The target is a bacterial Activator of Hsp90 ATPase homologue 1/2-like C-terminal domain-containing protein.

Target sequence: MEDRIQKQIDIAAPVARVWEALTDSRQFGEWFKVMVEGEFVAGKANRFRFSHAKYERLKFEIFIQAIEPVSYFAYTWHPYAIDPDIDYSNEPQTLVQFHLTETAEGTRLVVTESGFEKIPPGRYTDAFRMNTRGWEQQMENIRDYLVKTS

Starting minibinder sequence: SDSDIAAVINFLIELYREFADAEDDDDDDDDDDDAGNGGDFSPEFLAYLYFKLKAFLEANGMDDFTEDDIEFLLELFQNGFLQWLISDLSQ

Backbone model:
Amino acid sequence: MEDRIQKQIDIAAPVARVWEALTDSRQFGEWFKVMVEGEFVAGKANRFRFSHAKYERLKFEIFIQAIEPVSYFAYTWHPYAIDPDIDYSNEPQTLVQFHLTETAEGTRLVVTESGFEKIPPGRYTDAFRMNTRGWEQQMENIRDYLVKTS
Amino acid sequence: SDSDIAAVINFLIELYREFADAEDDDDDDDDDDDAGNGGDFSPEFLAYLYFKLKAFLEANGMDDFTEDDIEFLLELFQNGFLQWLISDLSQ
């Protein structure tokens, strides 16, 4: 089904270390390549921005849905909602879910993003295609981060 | 300016649409495990984007965009962040 993104990666790090990289908002920002305002709290939102001064007006939000220690982290967002001058509040969001499983050599991390079928047709194809490539790169980024900081 | 940034982002996304459509229309789907779902951009495609973006900036007299801007925008693009501005900024 092309309305759902799923990427899987095996990381040679303990599940507690991978969990910390996902749920400590400063660490999340380090590998995700954003600046995160505040701490992740279920039921609350966090604003993301970019560190480059010329582009500081490019911002987006995530809405934390679940933090289940050492196993499951989830949020929703508007996967195309970065312009601060536009009110996206009535547009559909996608759900991003991270699942952790301990393995013999470390941790299996699975990310999924779902709900693209509700996005307006003019945005759907680009959002799905580019987020698919984006998650592939971001799975490499978190693995590299954990290798460098372990 | 914000309008110049929006024009650059829209230009990159239109180049990507053309690239992505060409890849989907290739003769076969040999890499079906990752076909259309992602993967690193090839160095050849990144170089293509770089030179097309540089030509676009020159053609439009956007002198305030430097090599640092180009590298930043391509990094955002590679990490999946730029598609979010496309439709709204280009309207």

All structures and binding outcomes here are computed predictions, not measurements.

The first candidate carries the binder mutations F41W, Q78Y and F81S, and is a poorer predicted binder than the starting design, which remains the incumbent. Originally, F41 rests against target R133, Q78 hydrogen-bonds to target Q137, and the loop residue F81 sits among target F32, V34, F50 and F60. The candidate cannot be placed reliably. Leaving that hydrophobic patch to a small, polar serine is a plausible cause, though any of the mutations could contribute.

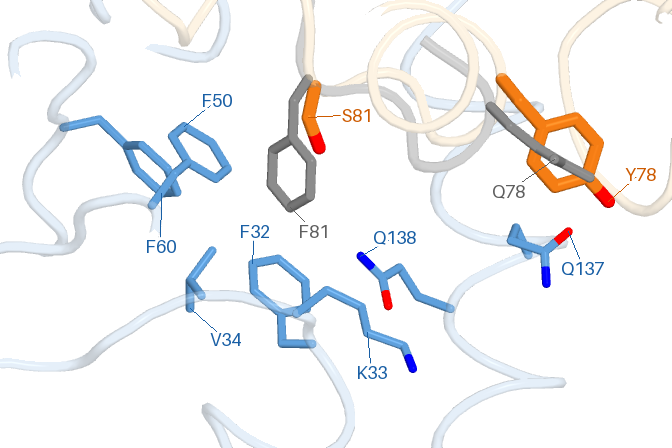
F81S and Q78Y on the incumbent's pose near target F32, F50 and Q137, with old side chains gray, new ones orange and target residues blue. In every panel, a dashed line is a polar contact in that particular model; a bond that most other predictions lack is treated as absent in the text.

Pairing F81D with W84K in that loop gives a poorer predicted binder. In the incumbent, W84 lies against target F60, W77, P79, Y80 and I82. Both mutations put charges where aromatic rings met largely nonpolar surfaces, but no dependable structure emerges, and this pair alone cannot separate their effects.

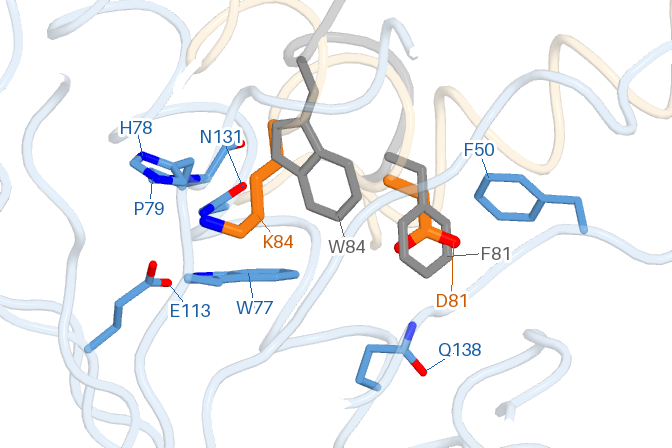
W84K and F81D on the incumbent's pose, near target F50, W77 and N131.

With I13V, F77M and D88Q, predicted binding is about the same, and the incumbent stays. Binder positions 13 and 77, in helices 1 and 3, lose their hold on target M130. Loop position 88 gives up its hydrogen bond to target Y88 and only grazes target L58, A81 and I82. The lost contacts seem dispensable, or are offset by binder W84 reaching target F50.

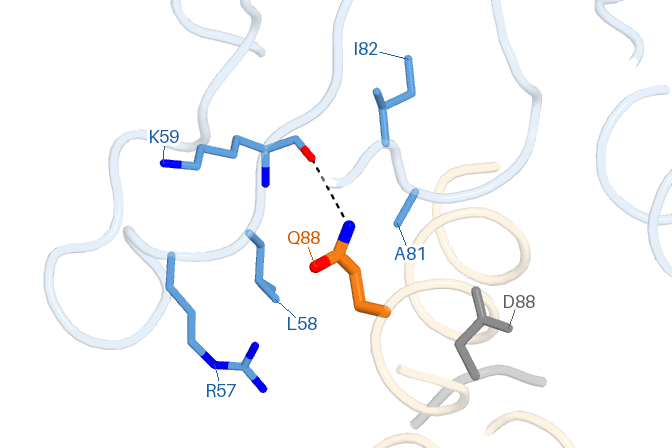
D88Q near target L58, A81 and I82, with the old binder laid onto the new pose.

W84K alone makes a far better predicted binder and becomes the incumbent. The lysine keeps contact with target F60 and W77, and replaces tryptophan's hydrogen bond to the target P79 backbone with bonds to the H78 backbone and N131. The site appears to suit a slender hydrocarbon stem with a polar tip. This also points to F81D as the damaging half of the earlier pair.

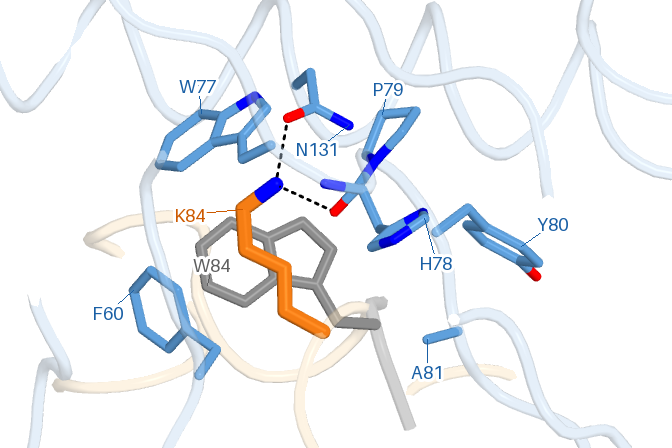
W84K among target F60, W77, H78 and N131.

Adding N37Y, L73Y and L89S yields a poorer predicted binder. Binder position 37 has no lasting target contact either way, while Y73 in helix 3 stays against target Y55 and adds a hydrogen bond. Serine at loop position 89 loses leucine's contact with target L58. That loss may outweigh the new bonding, though the mutations are not tested separately.

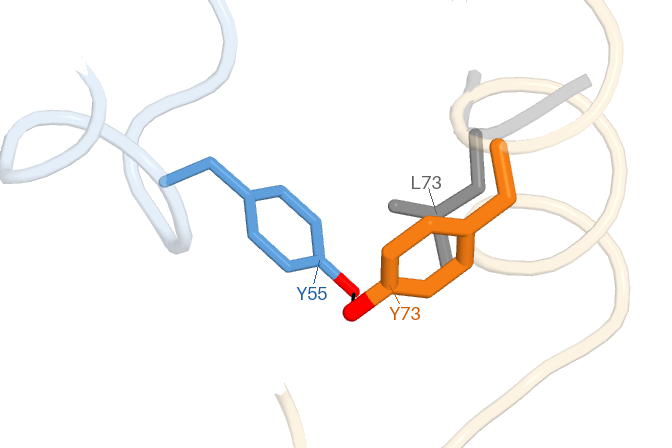
L73Y beside target Y55.

The combination of I13V and F81M leaves predicted binding essentially unchanged and is not kept. Here V13 retains target I82 and M130 and adds Y80. Binder M81 still covers target F32, V34 and F60, although it loses K33 and F50. Set against serine and aspartate, methionine suggests that position 81 needs hydrophobic bulk more than a ring.

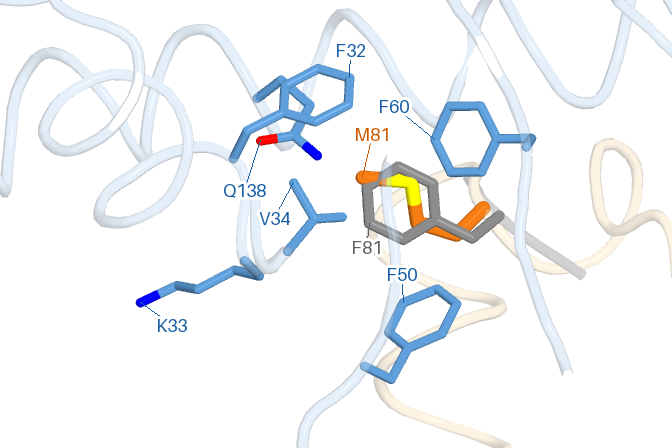
F81M among target F32, V34, F50 and F60.

A candidate with D2G and L76A is a poorer predicted binder. D2, at the start of helix 1, only brushes target R57 in the incumbent, whereas L76 in helix 3 leans on target F50. Neither replacement keeps a stable contact. Alanine's short reach is a likely cause, although glycine may also loosen the helix.

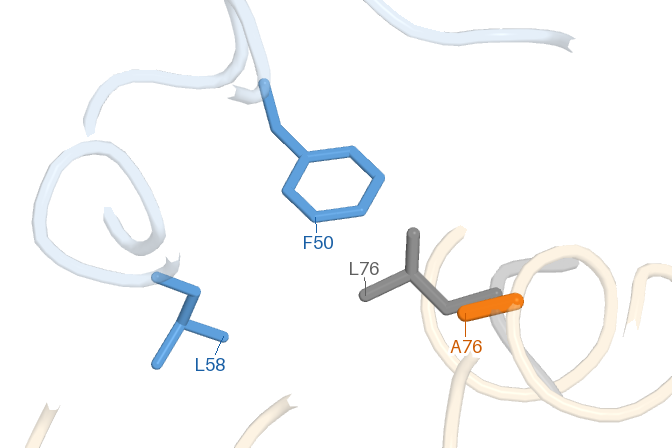
L76A near target F50 and L58.

Together, D24Q, F72T and G80R produce a far poorer predicted binder, with no trustworthy placement on the target. In the incumbent, D24 in helix 1 forms a salt bridge with target R129, F72 in helix 3 meets target F50, H52 and Y55, and the loop residue G80 skims target G134. Lost charge pairing, reduced packing and crowding by arginine are all possible explanations.

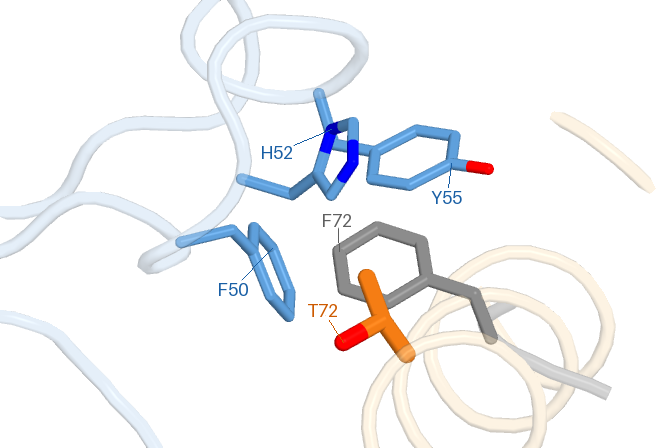
F72T near target F50, H52 and Y55.

D21N, E75N and Q83Y make a comparable predicted binder, so the incumbent stands. In helix 1, N21 trades a salt bridge with target R129 for a hydrogen bond, and position 75 in helix 3 remains without a steady partner. The loop's Y83 keeps target Y80 and M130 and adds I82 and D126, while binder I13 loses M130. Gains and losses may simply cancel.

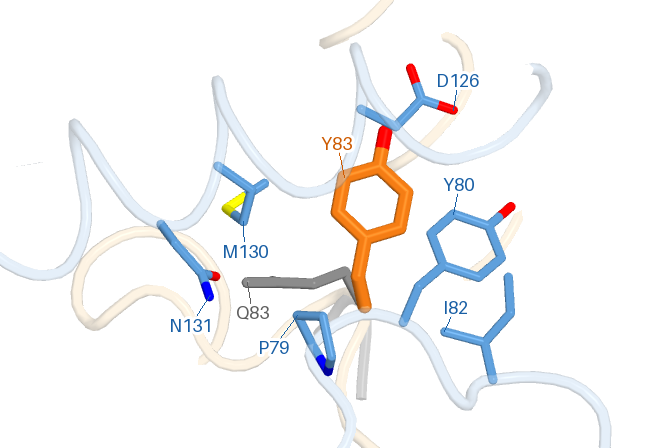
Q83Y among target Y80, I82, D126 and M130.

Introducing F77A, N79D and G80F results in a far poorer predicted binder whose bound position is uncertain. The incumbent's F77 touches target M130, and its N79, at the end of helix 3, contacts target K33 and hydrogen-bonds to Q138 and N141. Disturbing these could be enough. However, binder G80 again receives a large side chain, suggesting little room beside target G134.

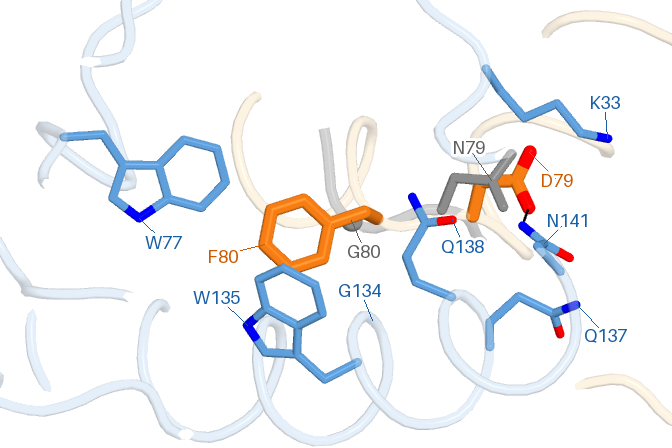
G80F and N79D near target K33, G134, Q138 and N141.

Predicted binding holds level with D69M and F81L, and neither is carried forward. In helix 3, M69 loses the salt bridge to target K54 but still lies along K54 and Y55, so that charge pair appears optional. Binder L81 retains target F32, K33, V34 and F60, further evidence that this patch accepts different hydrophobic side chains.

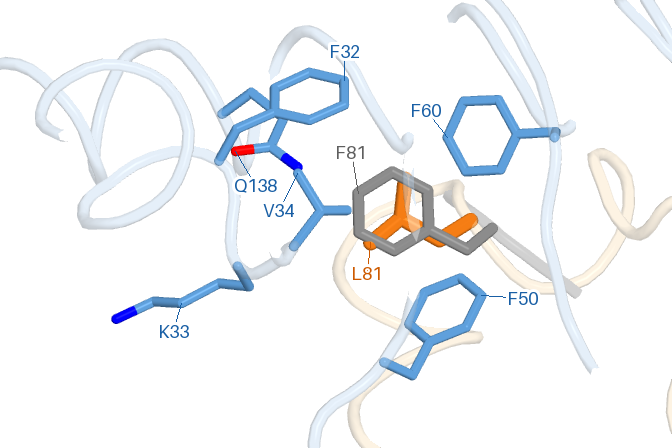
F81L among target F32, K33, V34 and F60.

The candidate bearing A20P, D64K and G80I is a far poorer predicted binder. Its contacts cannot be modelled with confidence, and each mutation is suspect. Proline may disrupt helix 1 where A20 meets target R129. Lysine at loop position 64 brings a like charge toward target K54, to which D64's backbone hydrogen-bonds. Isoleucine once more adds bulk at binder position 80.

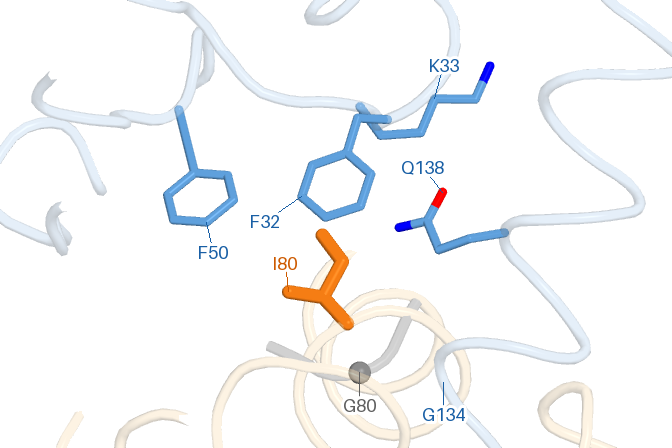
G80I on the incumbent's pose, near target F32, G134 and Q138.

D40A with F72M gives a better predicted binder, and both join W84K in the incumbent. The loop residue D40 sat near target E140, so alanine, which lightly touches target R133, probably relieves repulsion. Binder M72 keeps target H52 and Y55 but releases F50, while nearby binder D69 gains a hydrogen bond to target H52. Either mutation, or both, could supply the benefit.

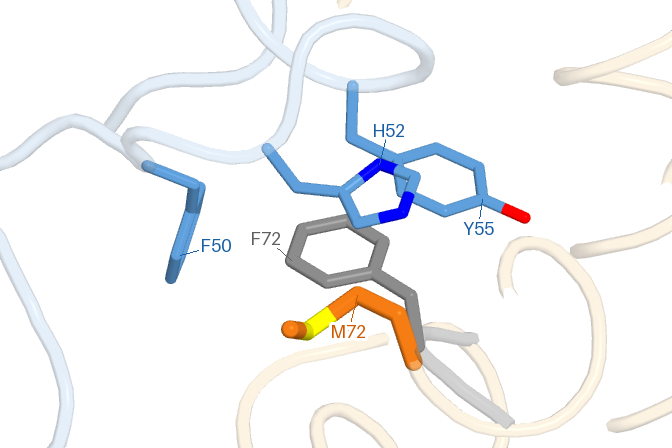
F72M near target F50, H52 and Y55.

The single mutation F65L makes a far poorer predicted binder, for which no reliable complex is obtained. In the incumbent, this loop phenylalanine lies against target K54. That contact alone hardly explains so large an effect, and the ring may also support the binder's own fold just before helix 3.

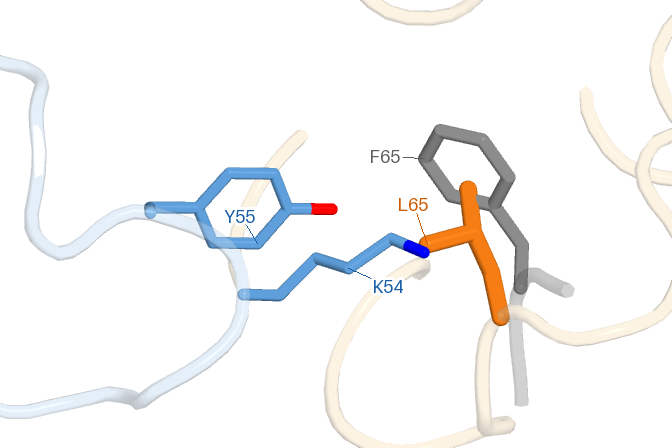
F65L on the incumbent's pose, beside target K54 and Y55.

With L76F, I86T and L89M, the candidate is a better predicted binder and takes over as incumbent. F76 meets target F50 and Y55 as leucine did, now with an aromatic face. In the loop, T86 keeps the backbone pairing with target K59, adds further hydrogen bonding to it and touches target A81, while M89 only grazes target R57. Binder D88 gains a salt bridge to target R47 and a backbone bond to R57. A more firmly anchored loop may explain the gain, but no mutation is isolated.

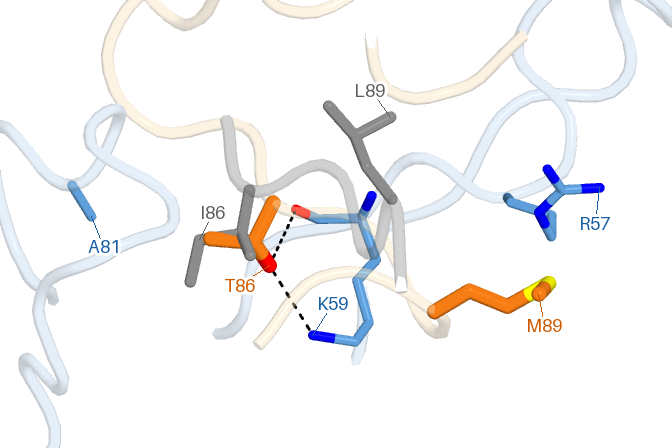
I86T and L89M near target R57, K59 and A81.

The best design overall carries D40A, F72M, L76F, W84K, I86T and L89M, and is a far better predicted binder than the start.

Final sequence: SDSDIAAVINFLIELYREFADAEDDDDDDDDDDDAGNGGAFSPEFLAYLYFKLKAFLEANGMDDFTEDDIEMLLEFFQNGFLQKLTSDMSQ

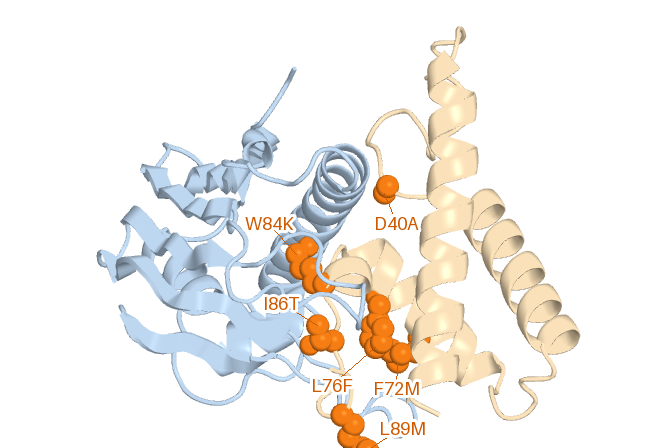
The whole final complex, with the target pale blue, the binder pale orange and side chains that differ from the start as orange spheres.

Against this target, the predictions favor a binder loop that mixes hydrophobic packing with well-placed hydrogen bonds. The clearest preference is lysine at 84, lying along target F60 and W77 and bonding to N131. Binder position 81 suits phenylalanine, methionine or leucine against target F32, V34 and F60. Threonine at 86 complements target K59, though its support comes from a combined change.

Binder helix 3 does best with substantial nonpolar side chains, such as M72 and F76, over the target's F50, H52 and Y55 surface, and with F65 retained just before it. Helix 1 supplies complementary charges, with binder R17 facing target D126, and D21 and D24 facing target R129.

The predictions argue against aspartate at binder position 81 and leucine at 65. More tentatively, since these changes came in groups, they disfavor serine at 81, small side chains at 72 or 76, proline within helix 1, an acidic residue near target E140, and anything bulky in place of binder G80.